Scientist: The surface this nanobody covers is a largely helical face of a SWIM-type domain-containing protein.

The target sequence is: MSMNKISWKTRRKAYWLFKNGKVKKEIESPKRIHFTILNDTEDKQVMYDKNKDSWSCDCRYYALKLKDCSHILASKLFMEEEENAG

The starting nanobody is: EVQLVESGGGLVQPGGSLRLSCAASGFTFSIALMSWVRQAPGKGLEWVATIDAALGMEYYVDSVKGRFTISRDNAKKSLYLQMNSLRAEDTAVYYCARGRRLGLDPYDLDAITHRGQGTLVTVSS

Predicted structure:
Amino acid sequence: MSMNKISWKTRRKAYWLFKNGKVKKEIESPKRIHFTILNDTEDKQVMYDKNKDSWSCDCRYYALKLKDCSHILASKLFMEEEENAG
Amino acid sequence: EVQLVESGGGLVQPGGSLRLSCAASGFTFSIALMSWVRQAPGKGLEWVATIDAALGMEYYVDSVKGRFTISRDNAKKSLYLQMNSLRAEDTAVYYCARGRRLGLDPYDLDAITHRGQGTLVTVSS
């Protein structure tokens, strides 16, 4: 049972972003992967640091909470599927 | 290449505990959809537990809820199953498995893409 449970609302939004093609992998370098999360008003930028195994986003939720936002979760879903598609 | 190597099985008395480990390599472990599945002698595969690392969720089959805990250590790229209050019916070969996501609740045996060789758990007096 997860003691640090992500809200149903956040998980649902992340899955919707992922399934509706809103996650774009922009660039992968030896150290980092950059994603854009498409939005009607303002796109969001997600970064994965391969060396630290850590994620960040430029959205307000992440800036205030320092916790996985729907944009980070959607990027994780995208990356998981890409690696499984092989 | 994807590799999954289970360990920690053995003989234990009813009511006892075991901790299974799975060493993983060849993929990004910290976001992976990972499961434990088991096969009792003469039976088919049964799903036991799933950790959805990307969405931060854990799921269990009803018969093990409250007794088993799935967990992970991203630094060691290891998946664990802590099994407490073991019963004779828990006797099985336990497999560490990686799967494809089929939705928000991703515990479908048909979605398994990789599994290890298994580790035997025998619960007997």

How do they meet?

Colleague: Every structure and binding effect here is a computational prediction, not a measurement. In the binder's CDR1 loop, I31 nestles among target W55, K76, M79 and E80, while T28 and S30 hydrogen-bond to target E83 and D53, respectively. In CDR2, L55 rests on target L73 and L77. In CDR3, R101 forms a salt bridge with target E80, and L104 lies against target W8 and Y15.

Scientist: Each trial edits the best binder so far, the parent. What is the expected effect of R100->W, in CDR3?

Colleague: It is expected to diminish binding greatly. The arginine lies against target N84, whereas with tryptophan the binder has no reliable placement. A bulky, uncharged ring may suit this polar, acidic helix end poorly.

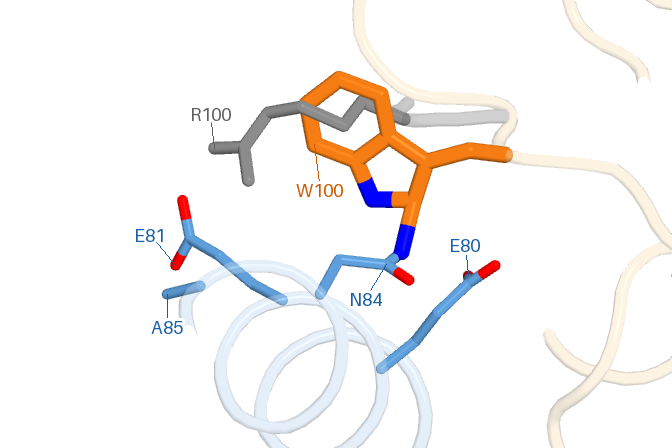
Binder edit R100->W, with the old side chain gray, the new one orange, and target E80, E81, N84 and A85 blue. Only one of the repeated predictions is pictured each time, with dashes for its possible hydrogen bonds; the text goes by what most predictions agree on, which may be fewer bonds.

Scientist: What outcome would you anticipate from D108->P, also in CDR3?

Colleague: A predicted improvement, making this the new parent. Neither residue keeps in contact with the target, though binder L55 gains packing against target R11. Proline may steady the loop, or losing the charge may help, but both are inferences.

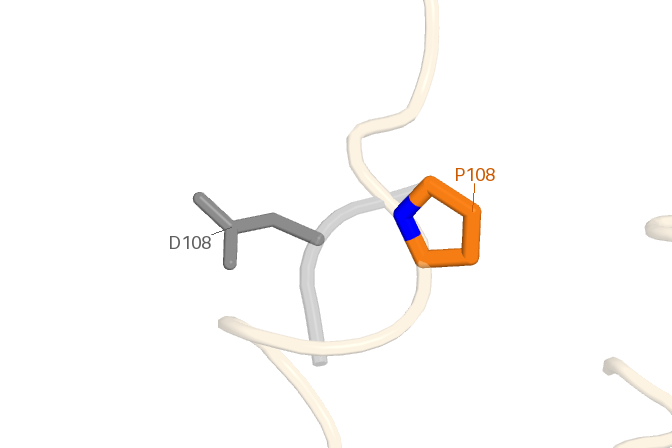
Binder edit D108->P, with no target residue near enough to draw.

Scientist: I need a binder at least as good as the parent. Does G103->F, in CDR3, clear that bar?

Colleague: No, it is predicted to fall far short. Phenylalanine only grazes target Y15, as glycine does, and binder R98 gains contact with target N84. Those contacts don't explain the decline; perhaps the loop needs glycine's backbone freedom.

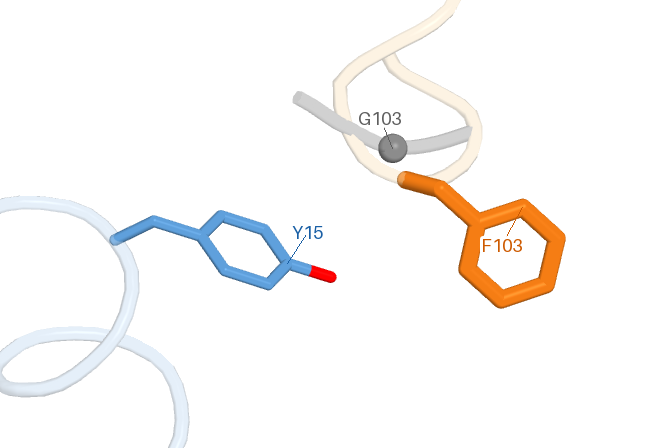
Binder edit G103->F beside target Y15.

Scientist: Would L104->T, next door, lose grip on the target?

Colleague: Yes, its modelled grip loosens. Leucine covers target W8 and Y15, while the shorter, more polar threonine finds no lasting partner. Binder R98 picks up target N84, but binder L55 leaves target R11, and binder R101 loses its salt bridge to target E80. Hydrophobic contact with those rings may help seat the wider interface.

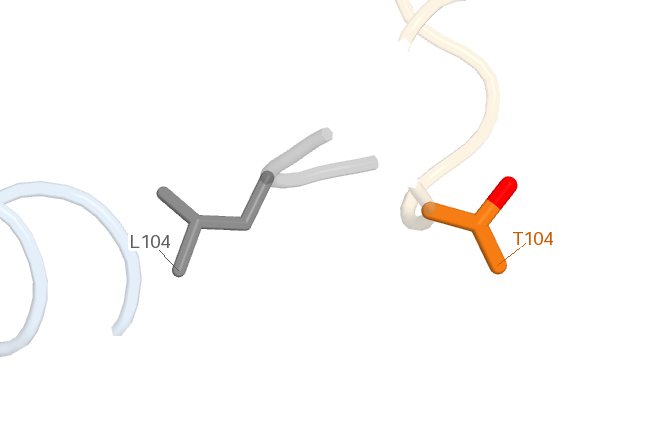
Binder edit L104->T, with the old binder overlaid on the new pose and no target residue near enough to draw.

Scientist: What should D105->I, one position along, do to binding?

Colleague: It is expected to enhance binding, and it joins D108->P in the parent. Neither aspartate nor isoleucine holds a steady contact with the target, so the contacts leave this gain unexplained.

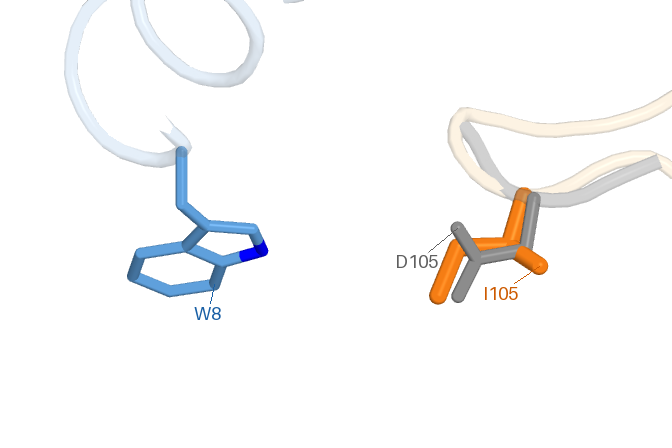
Binder edit D105->I near target W8.

Scientist: What would you anticipate from L33->A, in CDR1?

Colleague: A large predicted decline. In this parent, leucine only brushes target E80, yet the alanine variant has no dependable bound arrangement. The larger side chain may support the binder's own loops.

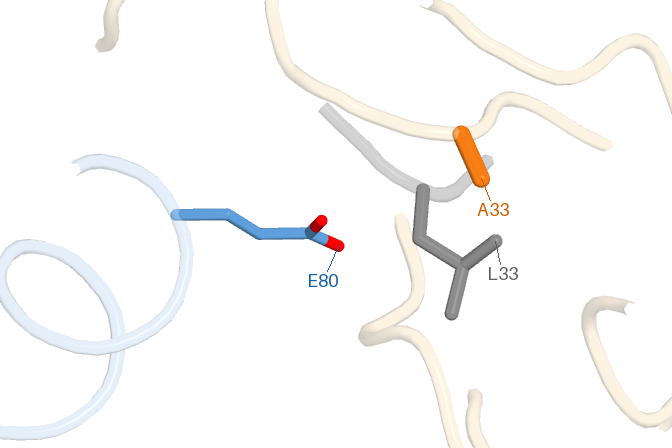
Binder edit L33->A near target E80.

Scientist: Does T113->Q, late in CDR3, measure up to the parent?

Colleague: Yes, it is predicted to roughly match it, so the parent stays. Both polar side chains just skim target N84. Binder R98 gains a hydrogen bond to that residue, without evident benefit.

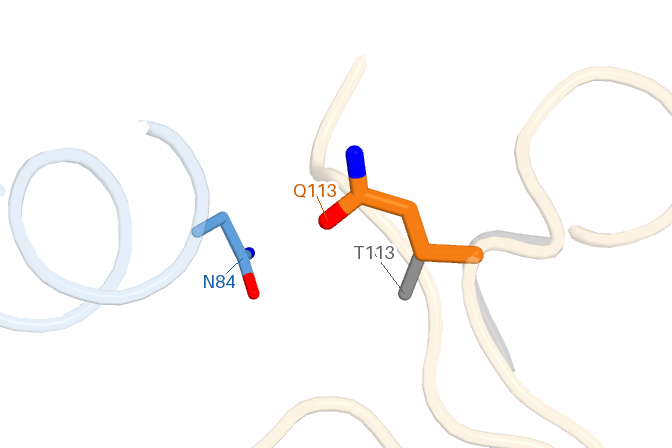
Binder edit T113->Q beside target N84.

Scientist: Would E58->I, in CDR2, loosen the binder's hold?

Colleague: No, its computed hold tightens, and the edit is carried forward. Glutamate scarcely reaches target K5. Isoleucine packs against target M1 and M3, and its backbone hydrogen-bonds to that of M1. Binder G56 also pairs backbones with target M3, binder I51 packs against that methionine, and the backbone of binder L55 bonds to target R11. A hydrophobic side chain seems to draw the target's N-terminal tail alongside CDR2.

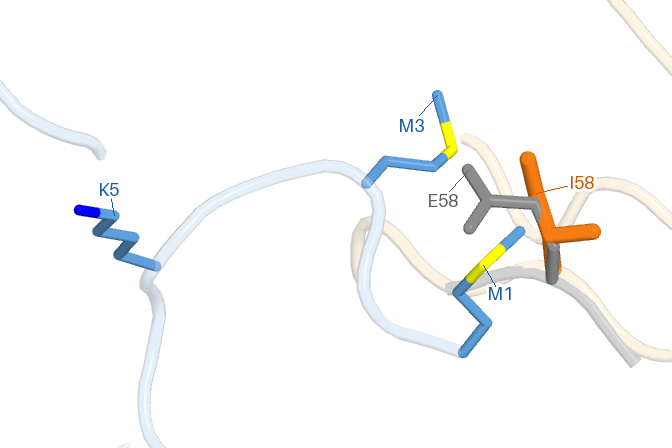
Binder edit E58->I with target M1, M3 and K5.

Scientist: Back in CDR3, what effect is expected from G103->L?

Colleague: Much weaker predicted binding. Leucine does rest on target Y15, which glycine hardly reaches, and binder R98 meets target N84. But CDR2 suffers: binder L55, G56 and M57 lose their links to target L73, M3 and M1, respectively. Making room for the side chain may shift the whole binder.

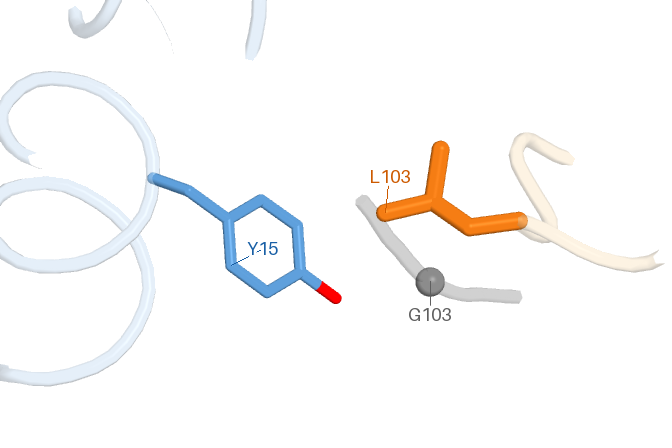
Binder edit G103->L beside target Y15.

Scientist: How would you expect G99->M, in the same loop, to turn out?

Colleague: I would expect a decline. The backbone hydrogen bond to target N84 survives, and binder R98 and T113 also settle against that residue. However, methionine adds no contact of its own, and binder R101 comes away from target Y15. The extra bulk may disturb the loop.

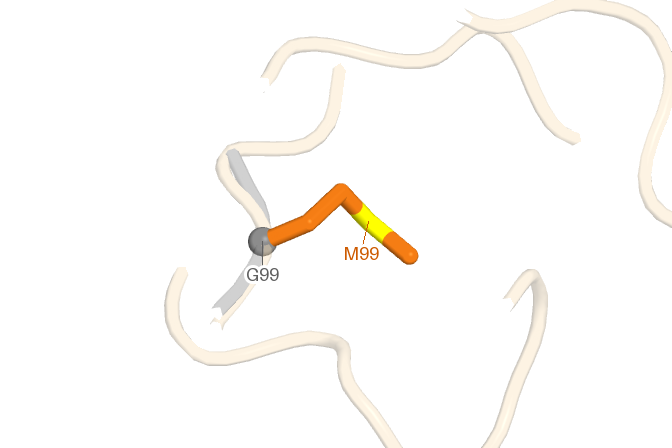
Binder edit G99->M, with no target residue close enough to show.

Scientist: Is G103->P at least as good as the parent?

Colleague: No, the prediction puts it far below. Glycine's faint contact with target Y15 disappears. As with leucine, binder R98 gains target N84 while CDR2 loses links to target L73, M3 and M1. Aromatic, aliphatic and rigid replacements all fare badly, suggesting that glycine's small size or flexibility matters here.

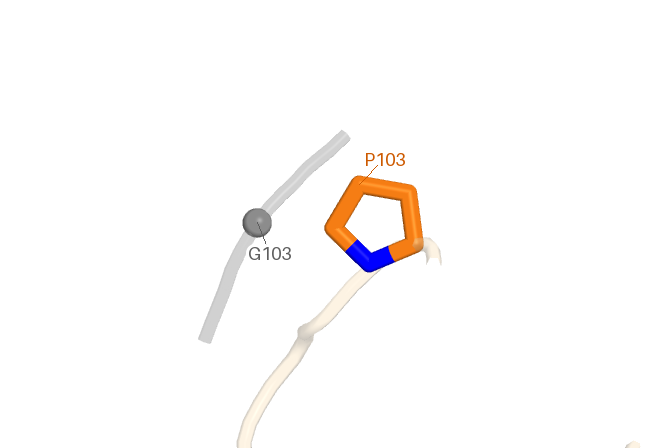
Binder edit G103->P, with the old binder overlaid on the new pose and no target residue close enough to show.

Scientist: Would I58->L, in CDR2, cost any grip?

Colleague: No, the modelled grip stays about the same, and the parent keeps isoleucine. Leucine makes the same backbone bond to target M1 and the same packing against target M1 and M3. Hydrophobic character appears to matter more than where the side chain branches.

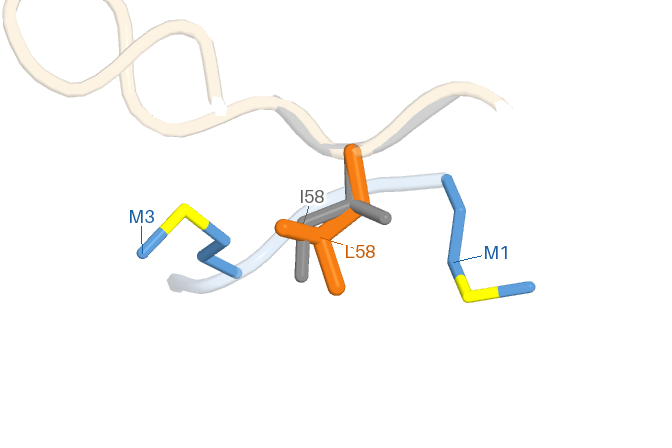
Binder edit I58->L with target M1 and M3.

Scientist: What is the expected effect of L55->Q, in that loop?

Colleague: It is expected to weaken binding sharply. Glutamine still touches target R11 and L77, but lacks leucine's packing against target L73 and its backbone bond to R11. Binder I51 and G56 also lose target M3, and binder M57 loses target M1. A polar amide is probably a poor partner for the target's leucine patch.

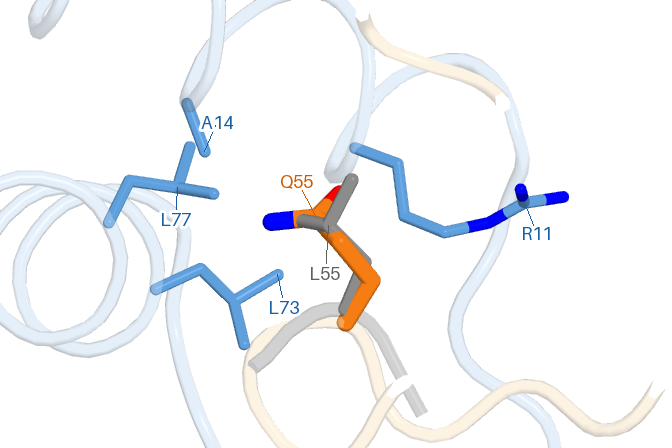
Binder edit L55->Q among target R11, A14, L73 and L77.

Scientist: And what do you anticipate for the neighboring G56->I?

Colleague: A steep predicted decline. Isoleucine keeps the backbone bond to target R11 and reaches target D68 and L73, while binder R100 meets target N84. Yet glycine's backbone pairing with target M3 goes, as do links from binder I51, M57 and I58 to target M3, S2 and M1, respectively. Glycine seems to leave room for the tail, and the new packing doesn't compensate.

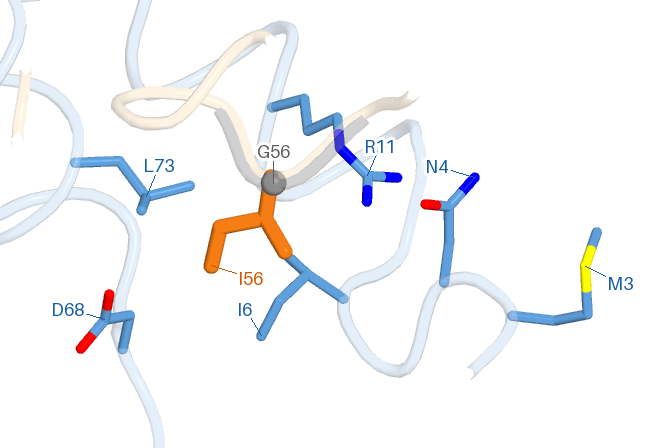
Binder edit G56->I among target M3, N4, I6, R11, D68 and L73.

Scientist: Does R101->K, in CDR3, meet the parent's standard?

Colleague: No, it is predicted to miss by a wide margin. Arginine lies against target Y15 and L77 while forming a salt bridge with target E80; lysine yields no trustworthy pose. Positive charge alone seems insufficient. Arginine's flat guanidinium group may be what allows packing and charge pairing together.

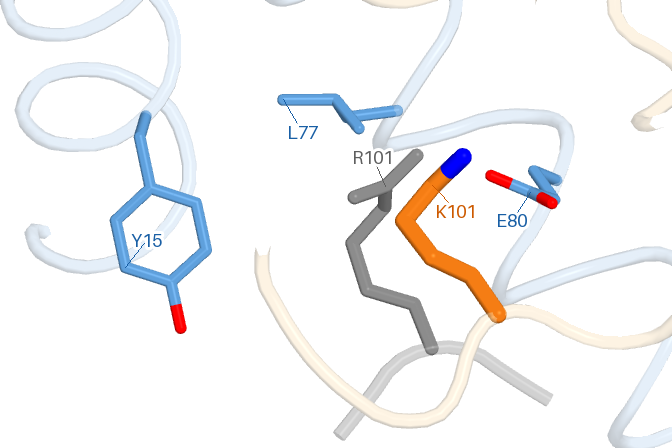
Binder edit R101->K with target Y15, L77 and E80.

Scientist: Would the grip slacken with M57->N, in CDR2?

Colleague: Yes, it is predicted to slacken. Methionine spans target M1, S2, W8 and R11, while asparagine keeps only R11, adding a hydrogen bond to it. Binder R100 gains target N84, but binder I51, G56 and I58 lose links to the tail. A long, nonpolar side chain seems better able to bridge tail and helix.

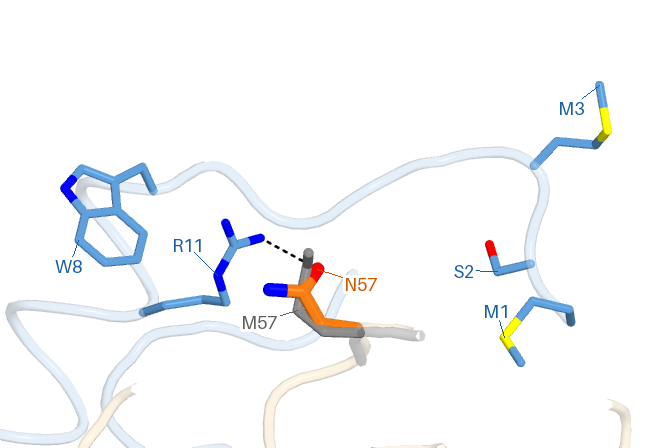
Binder edit M57->N with target M1, S2, M3, W8 and R11.

Scientist: What should L104->G, in CDR3, do?

Colleague: It is expected to diminish binding. Packing against target W8 and Y15 vanishes with the side chain. Binder L55 and M57 also lose target L73 and W8, respectively, although binder R98 and T113 gain target N84. Like threonine, glycine probably offers those rings too little hydrophobic surface.

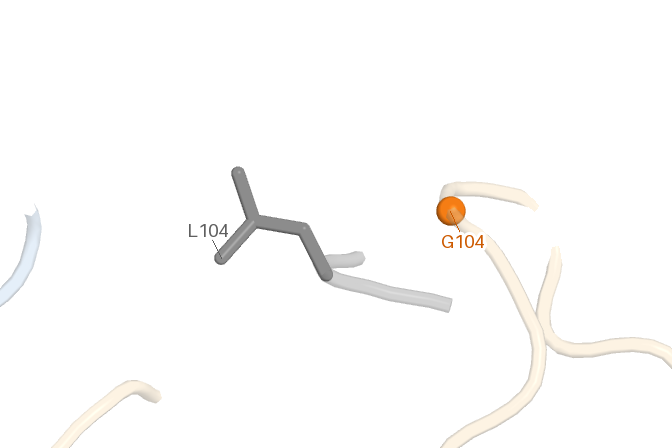
Binder edit L104->G, with the old binder overlaid on the new pose and no target residue within drawing range.

Scientist: What outcome do you foresee for L33->V, in CDR1?

Colleague: A computed decline. Valine, like leucine, hardly meets target E80. Binder R98 and T113 gain target N84, and binder I105 gains target W8, but binder G56 and M57 lose contacts with the tail. Together with the alanine trial, this suggests that leucine's size helps position the loops.

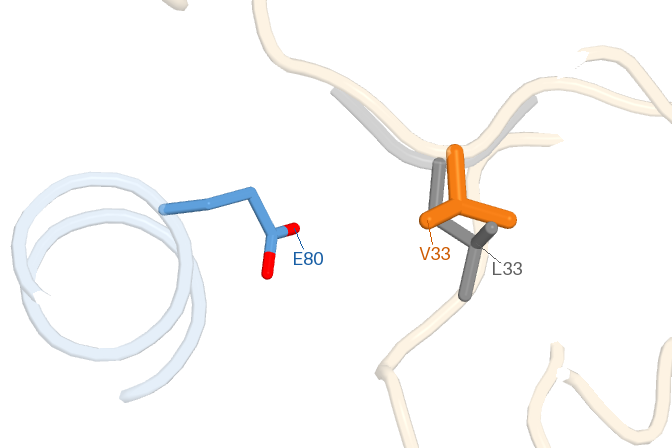
Binder edit L33->V near target E80.

Scientist: Does T113->S, in CDR3, keep up with the parent?

Colleague: Yes, it is predicted to be about level, and the parent is unchanged. Serine hydrogen-bonds to target N84, which threonine only skims. Binder R98 also meets that residue, and the backbone of binder L33 bonds to target E80. As with glutamine, added contacts bring no clear advantage.

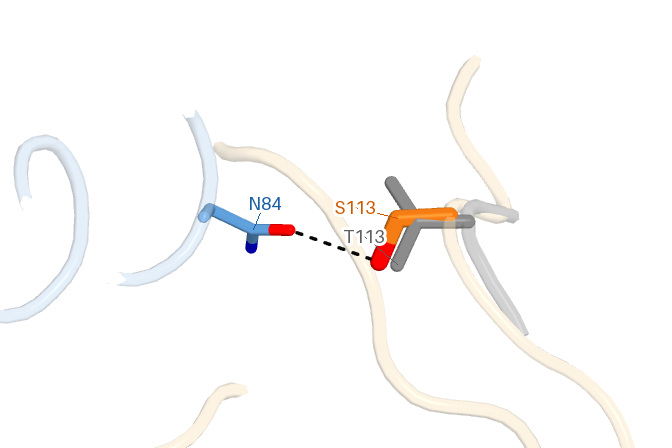
Binder edit T113->S beside target N84.

Scientist: Which design comes out best overall?

Colleague: The one carrying E58->I, D105->I and D108->P. It is predicted to bind far better than the start, with a confidently modelled interface.

Its sequence is: EVQLVESGGGLVQPGGSLRLSCAASGFTFSIALMSWVRQAPGKGLEWVATIDAALGMIYYVDSVKGRFTISRDNAKKSLYLQMNSLRAEDTAVYYCARGRRLGLIPYPLDAITHRGQGTLVTVSS

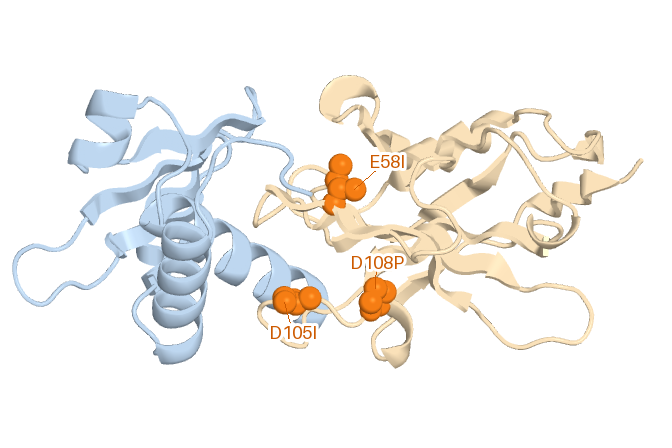
The whole final complex, with the target pale blue, the binder pale orange, and side chains that differ from the start as orange spheres.

Scientist: So what does this target want from a binder?

Colleague: The predictions favor a hydrophobic CDR2: L55 on target L73 and L77, M57 bridging helix and tail, and isoleucine or leucine at binder position 58 against target M1 and M3. In CDR3, they favor L104 on target W8 and Y15, R101 paired with target E80, and R100, which forms a salt bridge with target E81 in the final model. Binder T28, S30 and I31 retain their contacts, though no trial tests them.

They also favor binder L33, I105 and P108, probably for indirect reasons, while binder position 113 accepts threonine, serine or glutamine. They disfavor replacing binder G56, G99 or G103, shrinking binder L33 or L104, and making binder L55 or M57 polar. Above all, they favor keeping the existing contacts together over adding one that disturbs the rest.